The target was a rhodanese-like domain-containing protein from the Bacteroidota/Chlorobiota group.

Target sequence: MKIDNIDPHRFKALLETGEYELIDVRTKQEYDKARLDDCLLIDAYDSEFQENINKLDKEKKFLIYCRSGSRSMMTLQLMQMCGFKEAYDLKGGILSWSRQGFEVKK

Starting nanobody, numbered sequentially rather than by an antibody scheme: QVQLQESGGGLVEAGGSLRLSCLGSGLISIFNIMGWFRQAPGKEREFVASINRNGDITNYADSVKGRFTISRDNAKNTVYLQMSSLKPEDTAVYYCAGGGERPRIVWGQGTQVTVSS

Predicted complex (target, then binder):
Amino acid sequence: MKIDNIDPHRFKALLETGEYELIDVRTKQEYDKARLDDCLLIDAYDSEFQENINKLDKEKKFLIYCRSGSRSMMTLQLMQMCGFKEAYDLKGGILSWSRQGFEVKK
Amino acid sequence: QVQLQESGGGLVEAGGSLRLSCLGSGLISIFNIMGWFRQAPGKEREFVASINRNGDITNYADSVKGRFTISRDNAKNTVYLQMSSLKPEDTAVYYCAGGGERPRIVWGQGTQVTVSS
Repeated sequence: MKIDNIDPHRFKALLETGEYELIDVRTKQEYDKARLDDCLLIDAYDSEFQENINKLDKEKKFLIYCRSGSRSMMTLQLMQMCGFKEAYDLKGGILSWSRQGFEVKK
Repeated sequence: QVQLQESGGGLVEAGGSLRLSCLGSGLISIFNIMGWFRQAPGKEREFVASINRNGDITNYADSVKGRFTISRDNAKNTVYLQMSSLKPEDTAVYYCAGGGERPRIVWGQGTQVTVSS
């Protein structure tokens, strides 16, 4: 089981491999304003959040992010408890990503 | 702070059954999801089974599907793992876990299960 909270440089390197599914766990309003890339959006505040995460293919590899890292860290722990094999979240969220000068989509 | 304590481990012959129990020192209903993990010597801790608060969503590792059943009794403050058709490869320390409310998972101390051939 490979579950970890990783810095923006490592997150970017994994994303560029093309081997990981990217998930934004922010709100739609946050997503529409700026995002790391076009990706699956699963709002952490949705009352169905646990069910929505549980429906994902647990054999796939995931990269999870939110605004500042809090929602994505909680998501990572939920994914571990649901039997996911490999997932990483972005330490400091899109805020930290932007601070490194990495590209965002608008 | 809820602490989790496992029991019911032991030595059993292949093909046998055991039931593990996990008792909380406080209300386990605070956990949105509870589960069992195991760790064999020299291997990483691996997922076995999980159950949500209401008991209507369960997950099982492929290696235990059809042989193990997770259940939850909030009134008794306990989570169970019924293990049947046990194999030597099921030999491990079994850990109860609770999470989903905070970023940190709460772990029990573990109970040893040894399946002899």

Every structure, and every verdict on whether binding rose or fell, was computed rather than measured.

## Mutant 1

We began with four nanobody mutations: A97R, G99S, R104M and I105P. Ala97 had rested on the target's Met81 and Ile105 on Gln77, Gln80 and Met81, while Gly99 and Arg104 only grazed the target.

Against the starting baseline, predicted binding was far worse. No reliable pose emerged. A long, charged arginine and a backbone-constraining proline plausibly disrupted the nonpolar pocket around Met81.

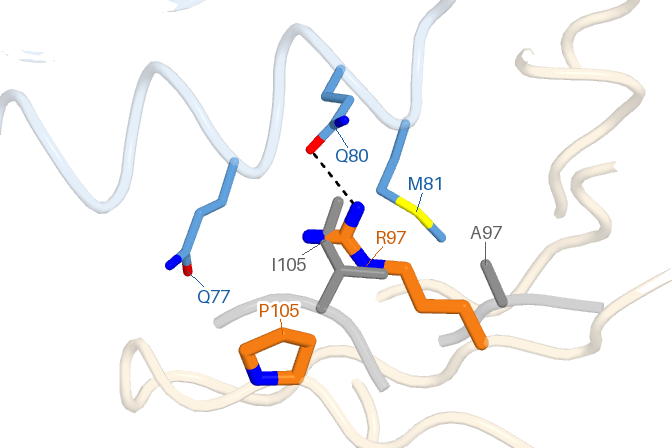
A97R and I105P beside Gln77, Gln80 and Met81, with old side chains gray, new ones orange and target residues blue. These views use one predicted model apiece and draw its polar contacts as dashes; the text follows the consensus of the predictions, so the two can differ.

## Mutant 2

Next came N59S and R104N. Asn59, in CDR2, had hydrogen-bonded to the target's Asn54 and Lys58, and Arg104 had brushed its Gln77.

The predicted effect was detrimental. Ser59 kept both partners and Asn104 still brushed Gln77, so the contacts left the loss unexplained.

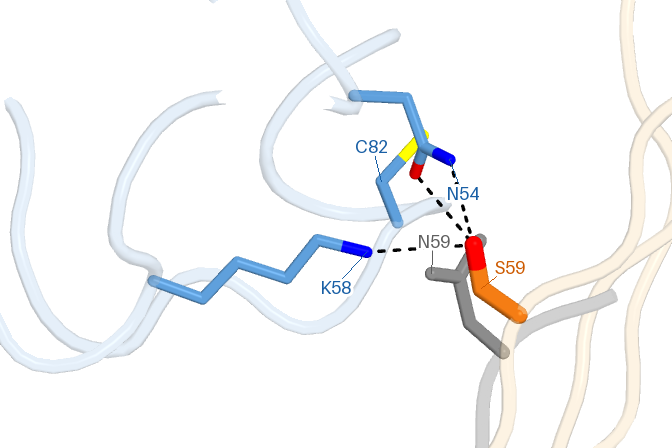
N59S with the target's Asn54, Lys58 and Cys82.

## Mutant 3

D56S in CDR2 and G100N in CDR3 replaced residues with no lasting hold on the target.

In our screen, the pair was predicted to strengthen binding, and it became the baseline. Neither new residue made steady contact, and the nanobody's Phe37 lost its packing against the target's Met1. Any benefit was presumably indirect, perhaps through loop shape or charge.

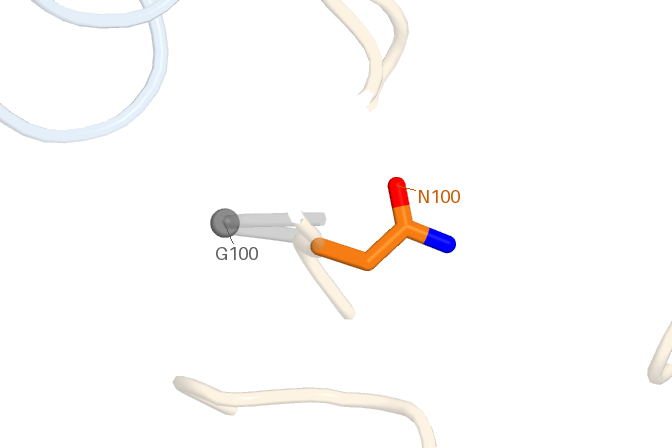
G100N, with no target residue near enough to draw.

## Mutant 4

S50H and I57L both altered CDR2. Ser50 had hydrogen-bonded to the backbone of the target's Met81, and Ile57 had lain against its Glu51 and Asn54.

Under these mutations, modelled binding was much worse, with no dependable complex. A histidine ring may not have fitted where little serine reached the target's backbone.

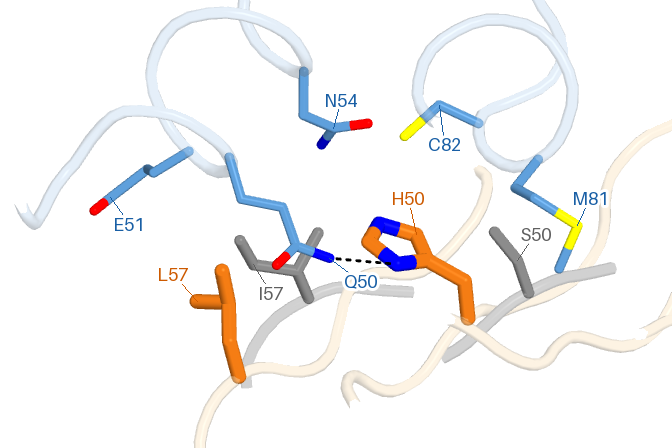
S50H and I57L near the target's Gln50, Glu51, Asn54, Met81 and Cys82.

## Mutant 5

This mutant combined I33Y and P103N. Ile33, in CDR1, had nestled against the target's Leu78 and Met81, and Pro103 now leaned on its Met73.

It was predicted to bind far more weakly, and in a different pose. Tyr33 hydrogen-bonded to Gln80 and touched Met81 but not Leu78, while Asn103 lost steady contact. The bulkier ring may have forced the rearrangement.

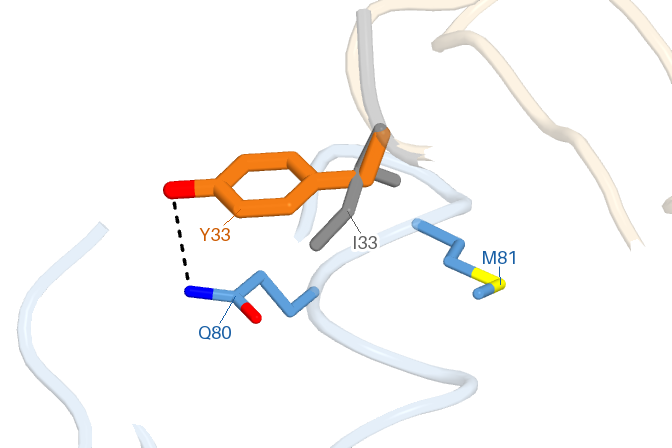
I33Y by the target's Gln80 and Met81, with the old binder overlaid on the new pose.

## Mutant 6

M34F and I105S followed. Met34 had skimmed the target's Met81, whereas Ile105 had covered both Gln80 and Met81.

Compared with the baseline, the prediction was far worse, and the pose was uncertain. Serine probably offered too little nonpolar surface, though Phe34 could also have disturbed the nanobody's core.

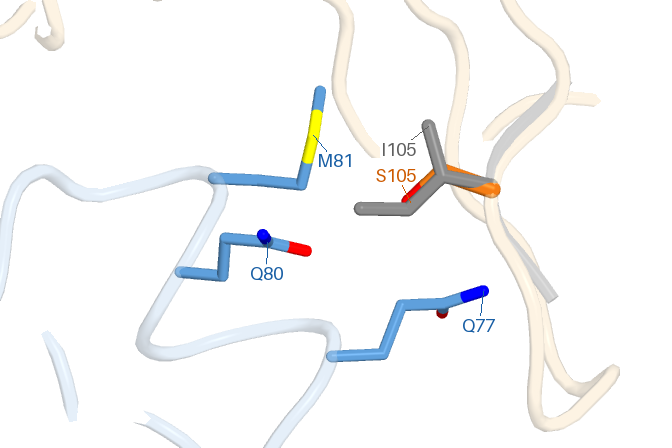
I105S with the target's Gln77, Gln80 and Met81.

## Mutant 7

I33R and M34E changed neighbors in CDR1. Ile33 had contacted the target's Leu78 and Met81, and Met34 had just reached the latter.

The computed effect was strongly detrimental, leaving no trustworthy pose. Burying charges beside this greasy patch would likely have cost them their water with little in return.

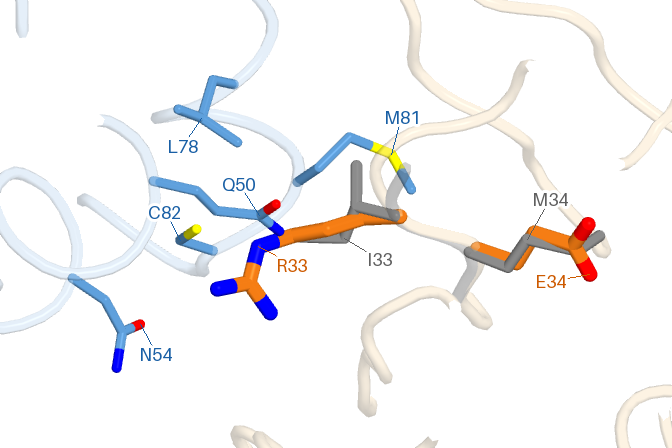
I33R and M34E overlaid on the earlier pose, near the target's Leu78, Met81 and Cys82.

## Mutant 8

We then tried G35Y and P103L. Gly35 had sat at the edge of the target's Met81, and Pro103 against its Met73.

The screen predicted much weaker binding and found no convincing complex. Tyrosine may have filled space that glycine had left open for Met81.

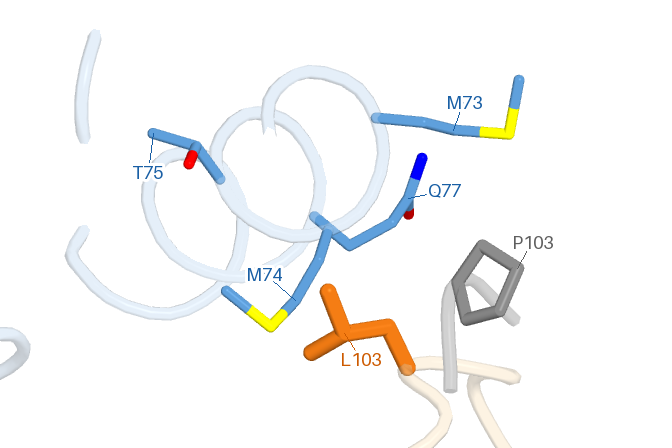
P103L overlaid on the earlier pose, near the target's Met73, Met74, Thr75 and Gln77.

## Mutant 9

G99L and P103G both lay in CDR3. Gly99 had scarcely reached the target's Met81, while Pro103 had rested on its Met73.

With this pair, predicted binding was better, and we carried it forward. Leu99 settled against the target's Gln77 and Leu78, Gly103 grazed Met74 and Gln77, and the nanobody's Ile33 gave up Leu78. Leucine probably added useful hydrophobic burial, perhaps helped by a more flexible loop.

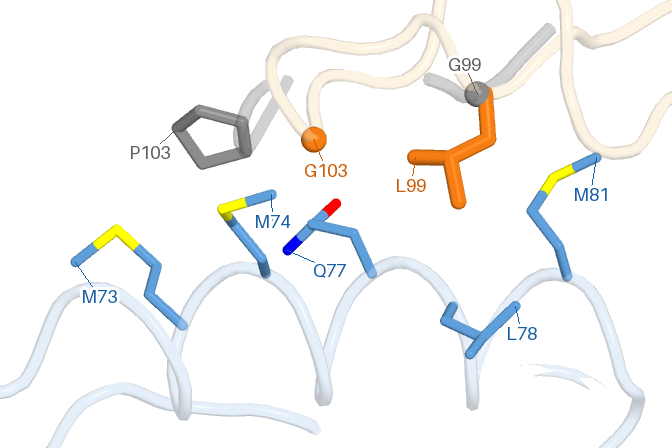
G99L and P103G with the target's Met73, Met74, Gln77, Leu78 and Met81.

## Mutant 10

Here the mutations were N32L and R104S. Asn32 had lightly touched the target's Gln50, and Arg104 by now had no steady partner.

The mutant was expected to bind far worse. The new residues made no more contact than the old, but the pose shifted: the nanobody's Phe37 lost the target's Gln80, and Asn59 lost its bond to Lys58. Arg104 may have supported CDR3 indirectly, though it was never changed alone.

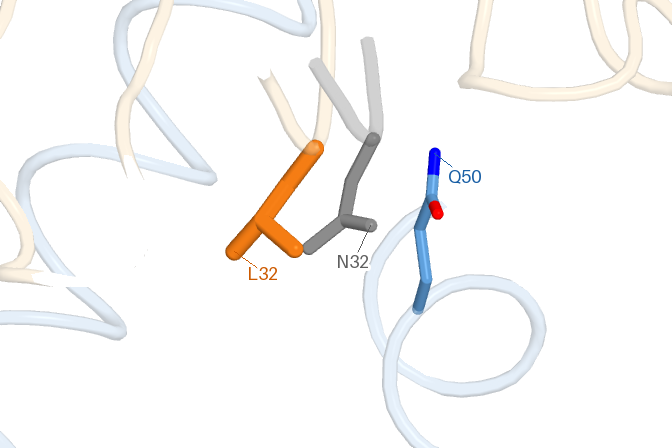
N32L beside the target's Gln50.

## Mutant 11

This mutant carried N59R, L99I, R102F and I105H. Asn59 had engaged the target's Asn54, Lys58 and Cys82, and Arg102 had grazed Met74. Leu99 and Ile105 had lined the helix running from Gln77 to Met81.

Relative to the baseline, it fared far worse in the prediction, without a credible pose. Arginine might have been repelled by Lys58, and histidine may have fitted Met81 poorly.

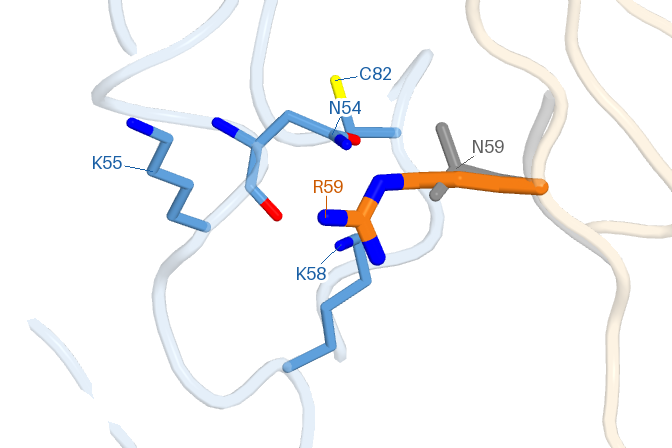
N59R overlaid on the earlier pose, near the target's Asn54, Lys55, Lys58 and Cys82.

## Mutant 12

N32S and L99R replaced an asparagine that skimmed the target's Gln50 and a leucine seated on its Gln77 and Leu78.

The modelled effect on binding was unfavorable. Both new residues hydrogen-bonded to Gln50, and the nanobody's Asp62 gained a salt bridge to the target's Lys85. However, Arg99 kept Leu78 but lost Gln77, and Ile57 left Glu51. The added polar bonds apparently did not repay the lost packing.

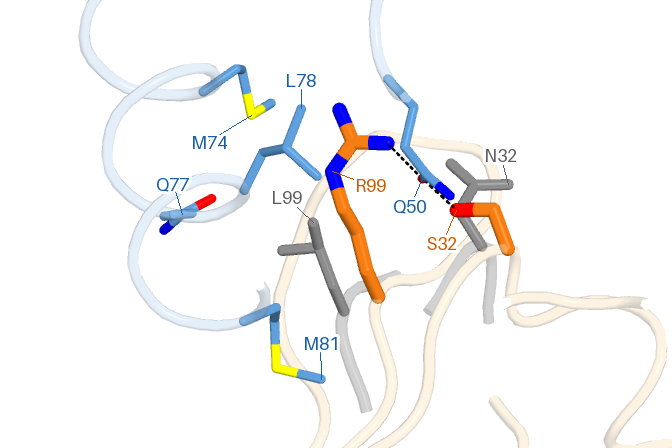
L99R and N32S with the target's Gln50, Met74, Gln77, Leu78 and Met81.

## Mutant 13

S50M and I105S both changed partners of the target's Met81. Ser50 had bonded to its backbone, and Ile105 had pressed against it, Gln77 and Gln80.

Our screen predicted a large loss and could not place the nanobody reliably. Removing the hydroxyl or the hydrophobic cover might each have been enough.

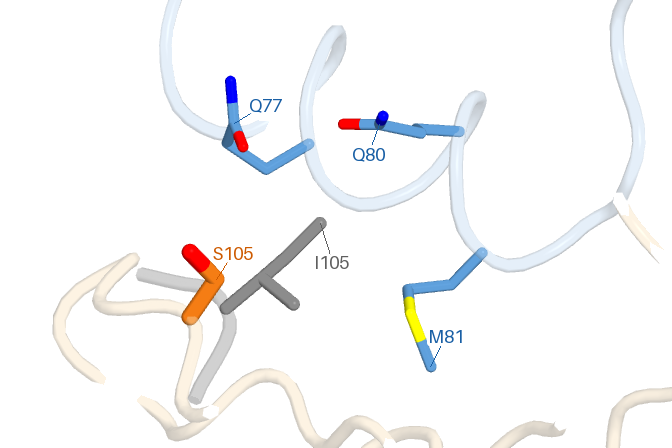
I105S overlaid on the earlier pose, by the target's Gln77, Gln80 and Met81.

## Mutant 14

N52K and G103S altered two marginal contacts: Asn52 with the target's Gln50, and Gly103 with its Met74 and Gln77.

Under these mutations, computed binding was worse. Lys52 formed a salt bridge with the target's Glu51, while Ser103 made no steady contact. Despite some new packing elsewhere, the nanobody's Phe47 lost Met81, Ile57 lost Glu51 and Asn59 lost its bond to Asn54. The salt bridge may have come at the expense of the central fit.

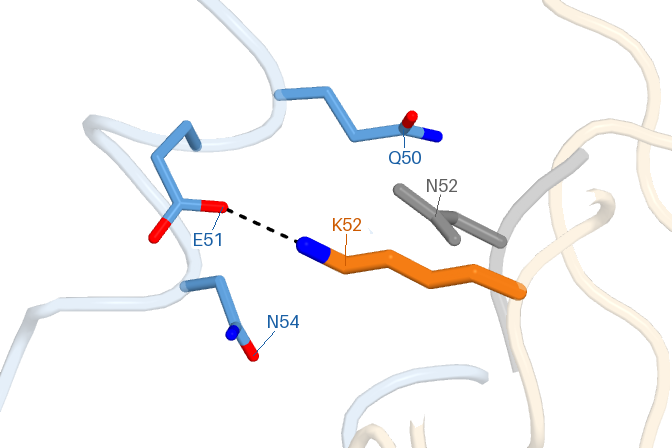
N52K with the target's Gln50, Glu51 and Asn54.

## Mutant 15

We next combined G35L, N52T, I57K and I105H. Gly35 and Asn52 had grazed the target's Met81 and Gln50, respectively. Ile57 had rested on Glu51, and Ile105 on Gln77, Gln80 and Met81.

This mutant was predicted to bind much worse, and no clear pose formed. Crowding near Met81 from Leu35 or His105 was a plausible cause.

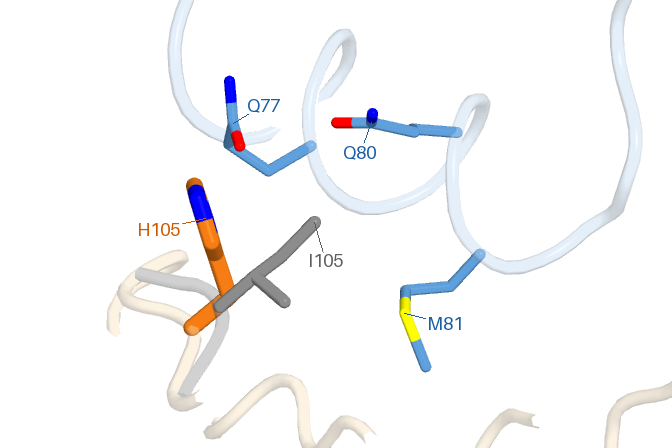
I105H overlaid on the earlier pose, by the target's Gln77, Gln80 and Met81.

## Mutant 16

N32D, G35H, L99V and R102Y came together. Leu99 had lain against the target's Gln77 and Leu78, while Asn32, Gly35 and Arg102 had only brushed Gln50, Met81 and Met74, respectively.

Beside the baseline, predicted binding was far poorer, with the pose unresolved. Once again a side chain at position 35 may have clashed, and valine had less reach than leucine.

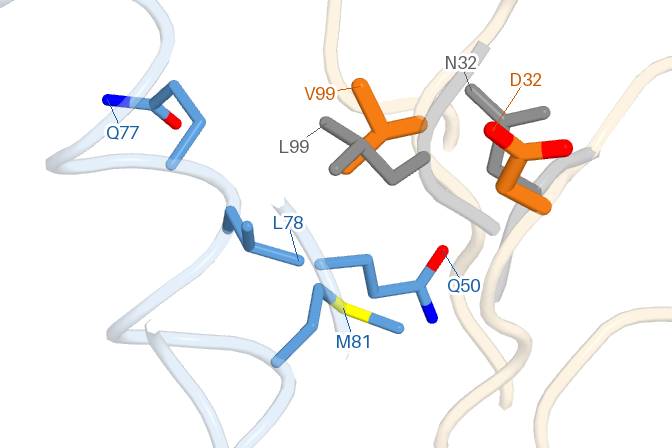
L99V and N32D overlaid on the earlier pose, near the target's Gln50, Gln77, Leu78 and Met81.

## Mutant 17

This set comprised I30V, N32L, N52S and I57T. Ile30 had no stable contact, Asn32 and Asn52 had skimmed the target's Gln50, and Ile57 had leaned on its Glu51.

The predicted effect was favorable, giving a new baseline. Thr57 hydrogen-bonded to Glu51, and Leu32 made a backbone hydrogen bond with Gln50. Ser52 still skimmed Gln50, and Val30 stayed clear. A hydroxyl plausibly suited the glutamate better than isoleucine had. Since N32L also appeared in mutant 10, its value seemed to depend on its companions.

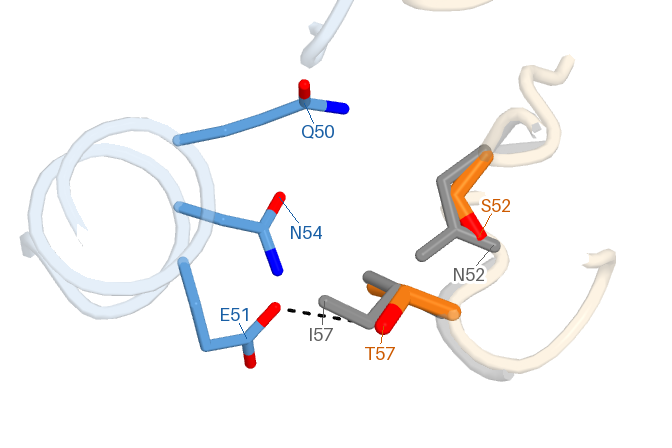
I57T and N52S with the target's Gln50, Glu51 and Asn54.

## Mutant 18

Here we made L32Q, T57I, L99T and N100F. Leu32 and Thr57 had bonded to the target's Gln50 and Glu51, respectively. Leu99 had covered Met74, Gln77 and Leu78, and Asn100 had grazed Met74.

In the screen, predicted binding weakened. Gln32 rested on Gln50, which now bonded to Thr99 and the Phe100 backbone. Ile57 traded the Glu51 bond for packing against Asn54, Thr99 exchanged leucine's partners for Met81, and Ile105 lost Gln80. New polar contacts elsewhere apparently could not compensate.

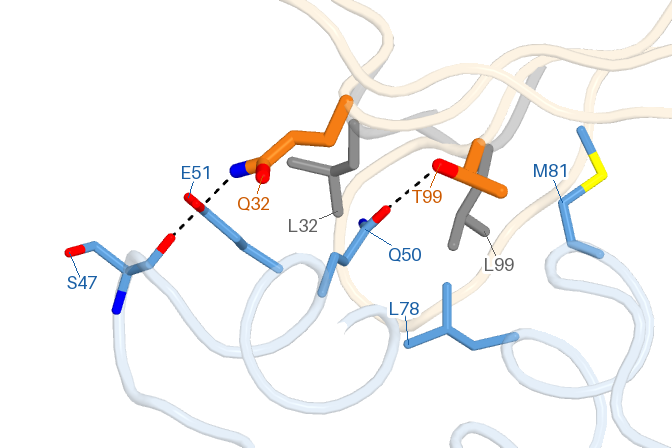
L99T and L32Q near the target's Gln50, Glu51, Leu78 and Met81, with the old binder overlaid on the new pose.

## What the predictions favored

Mutant 17 was the best overall, with a confidently modelled interface and far better predicted binding than the start. It carried I30V, N32L, N52S, D56S, I57T, G99L, G100N and P103G.

Final sequence: QVQLQESGGGLVEAGGSLRLSCLGSGLISVFLIMGWFRQAPGKEREFVASISRNGSTTNYADSVKGRFTISRDNAKNTVYLQMSSLKPEDTAVYYCAGLNERGRIVWGQGTQVTVSS

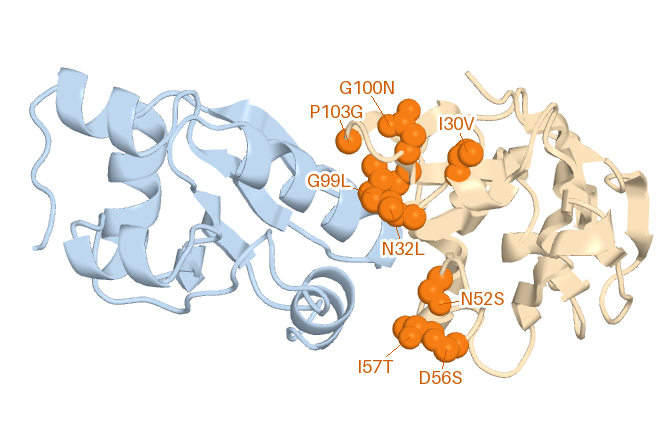
The final complex, with the target pale blue, the nanobody pale orange and mutated side chains as orange spheres.

Mutations always came in groups, so the roles of single positions remained inferences. The predictions favored a snug, nonpolar pocket for the target's Met81, built from the nanobody's Ile33, Phe37, Phe47, Ala97 and Ile105, with Leu99 extending the cover over Met74, Gln77 and Leu78. Around it they favored neutral hydrogen bonds: Ser50 to the Met81 backbone, Thr57 to Glu51, Asn59 to Asn54 and Lys58, and the Leu32 backbone to Gln50.

They disfavored mutants that enlarged Gly35 or Ser50, put charge or an aromatic ring at position 33, or replaced Ile105, Leu99 or Arg104. New salt bridges and hydrogen bonds did not pay off when the packing along the target's Met81 helix was disturbed.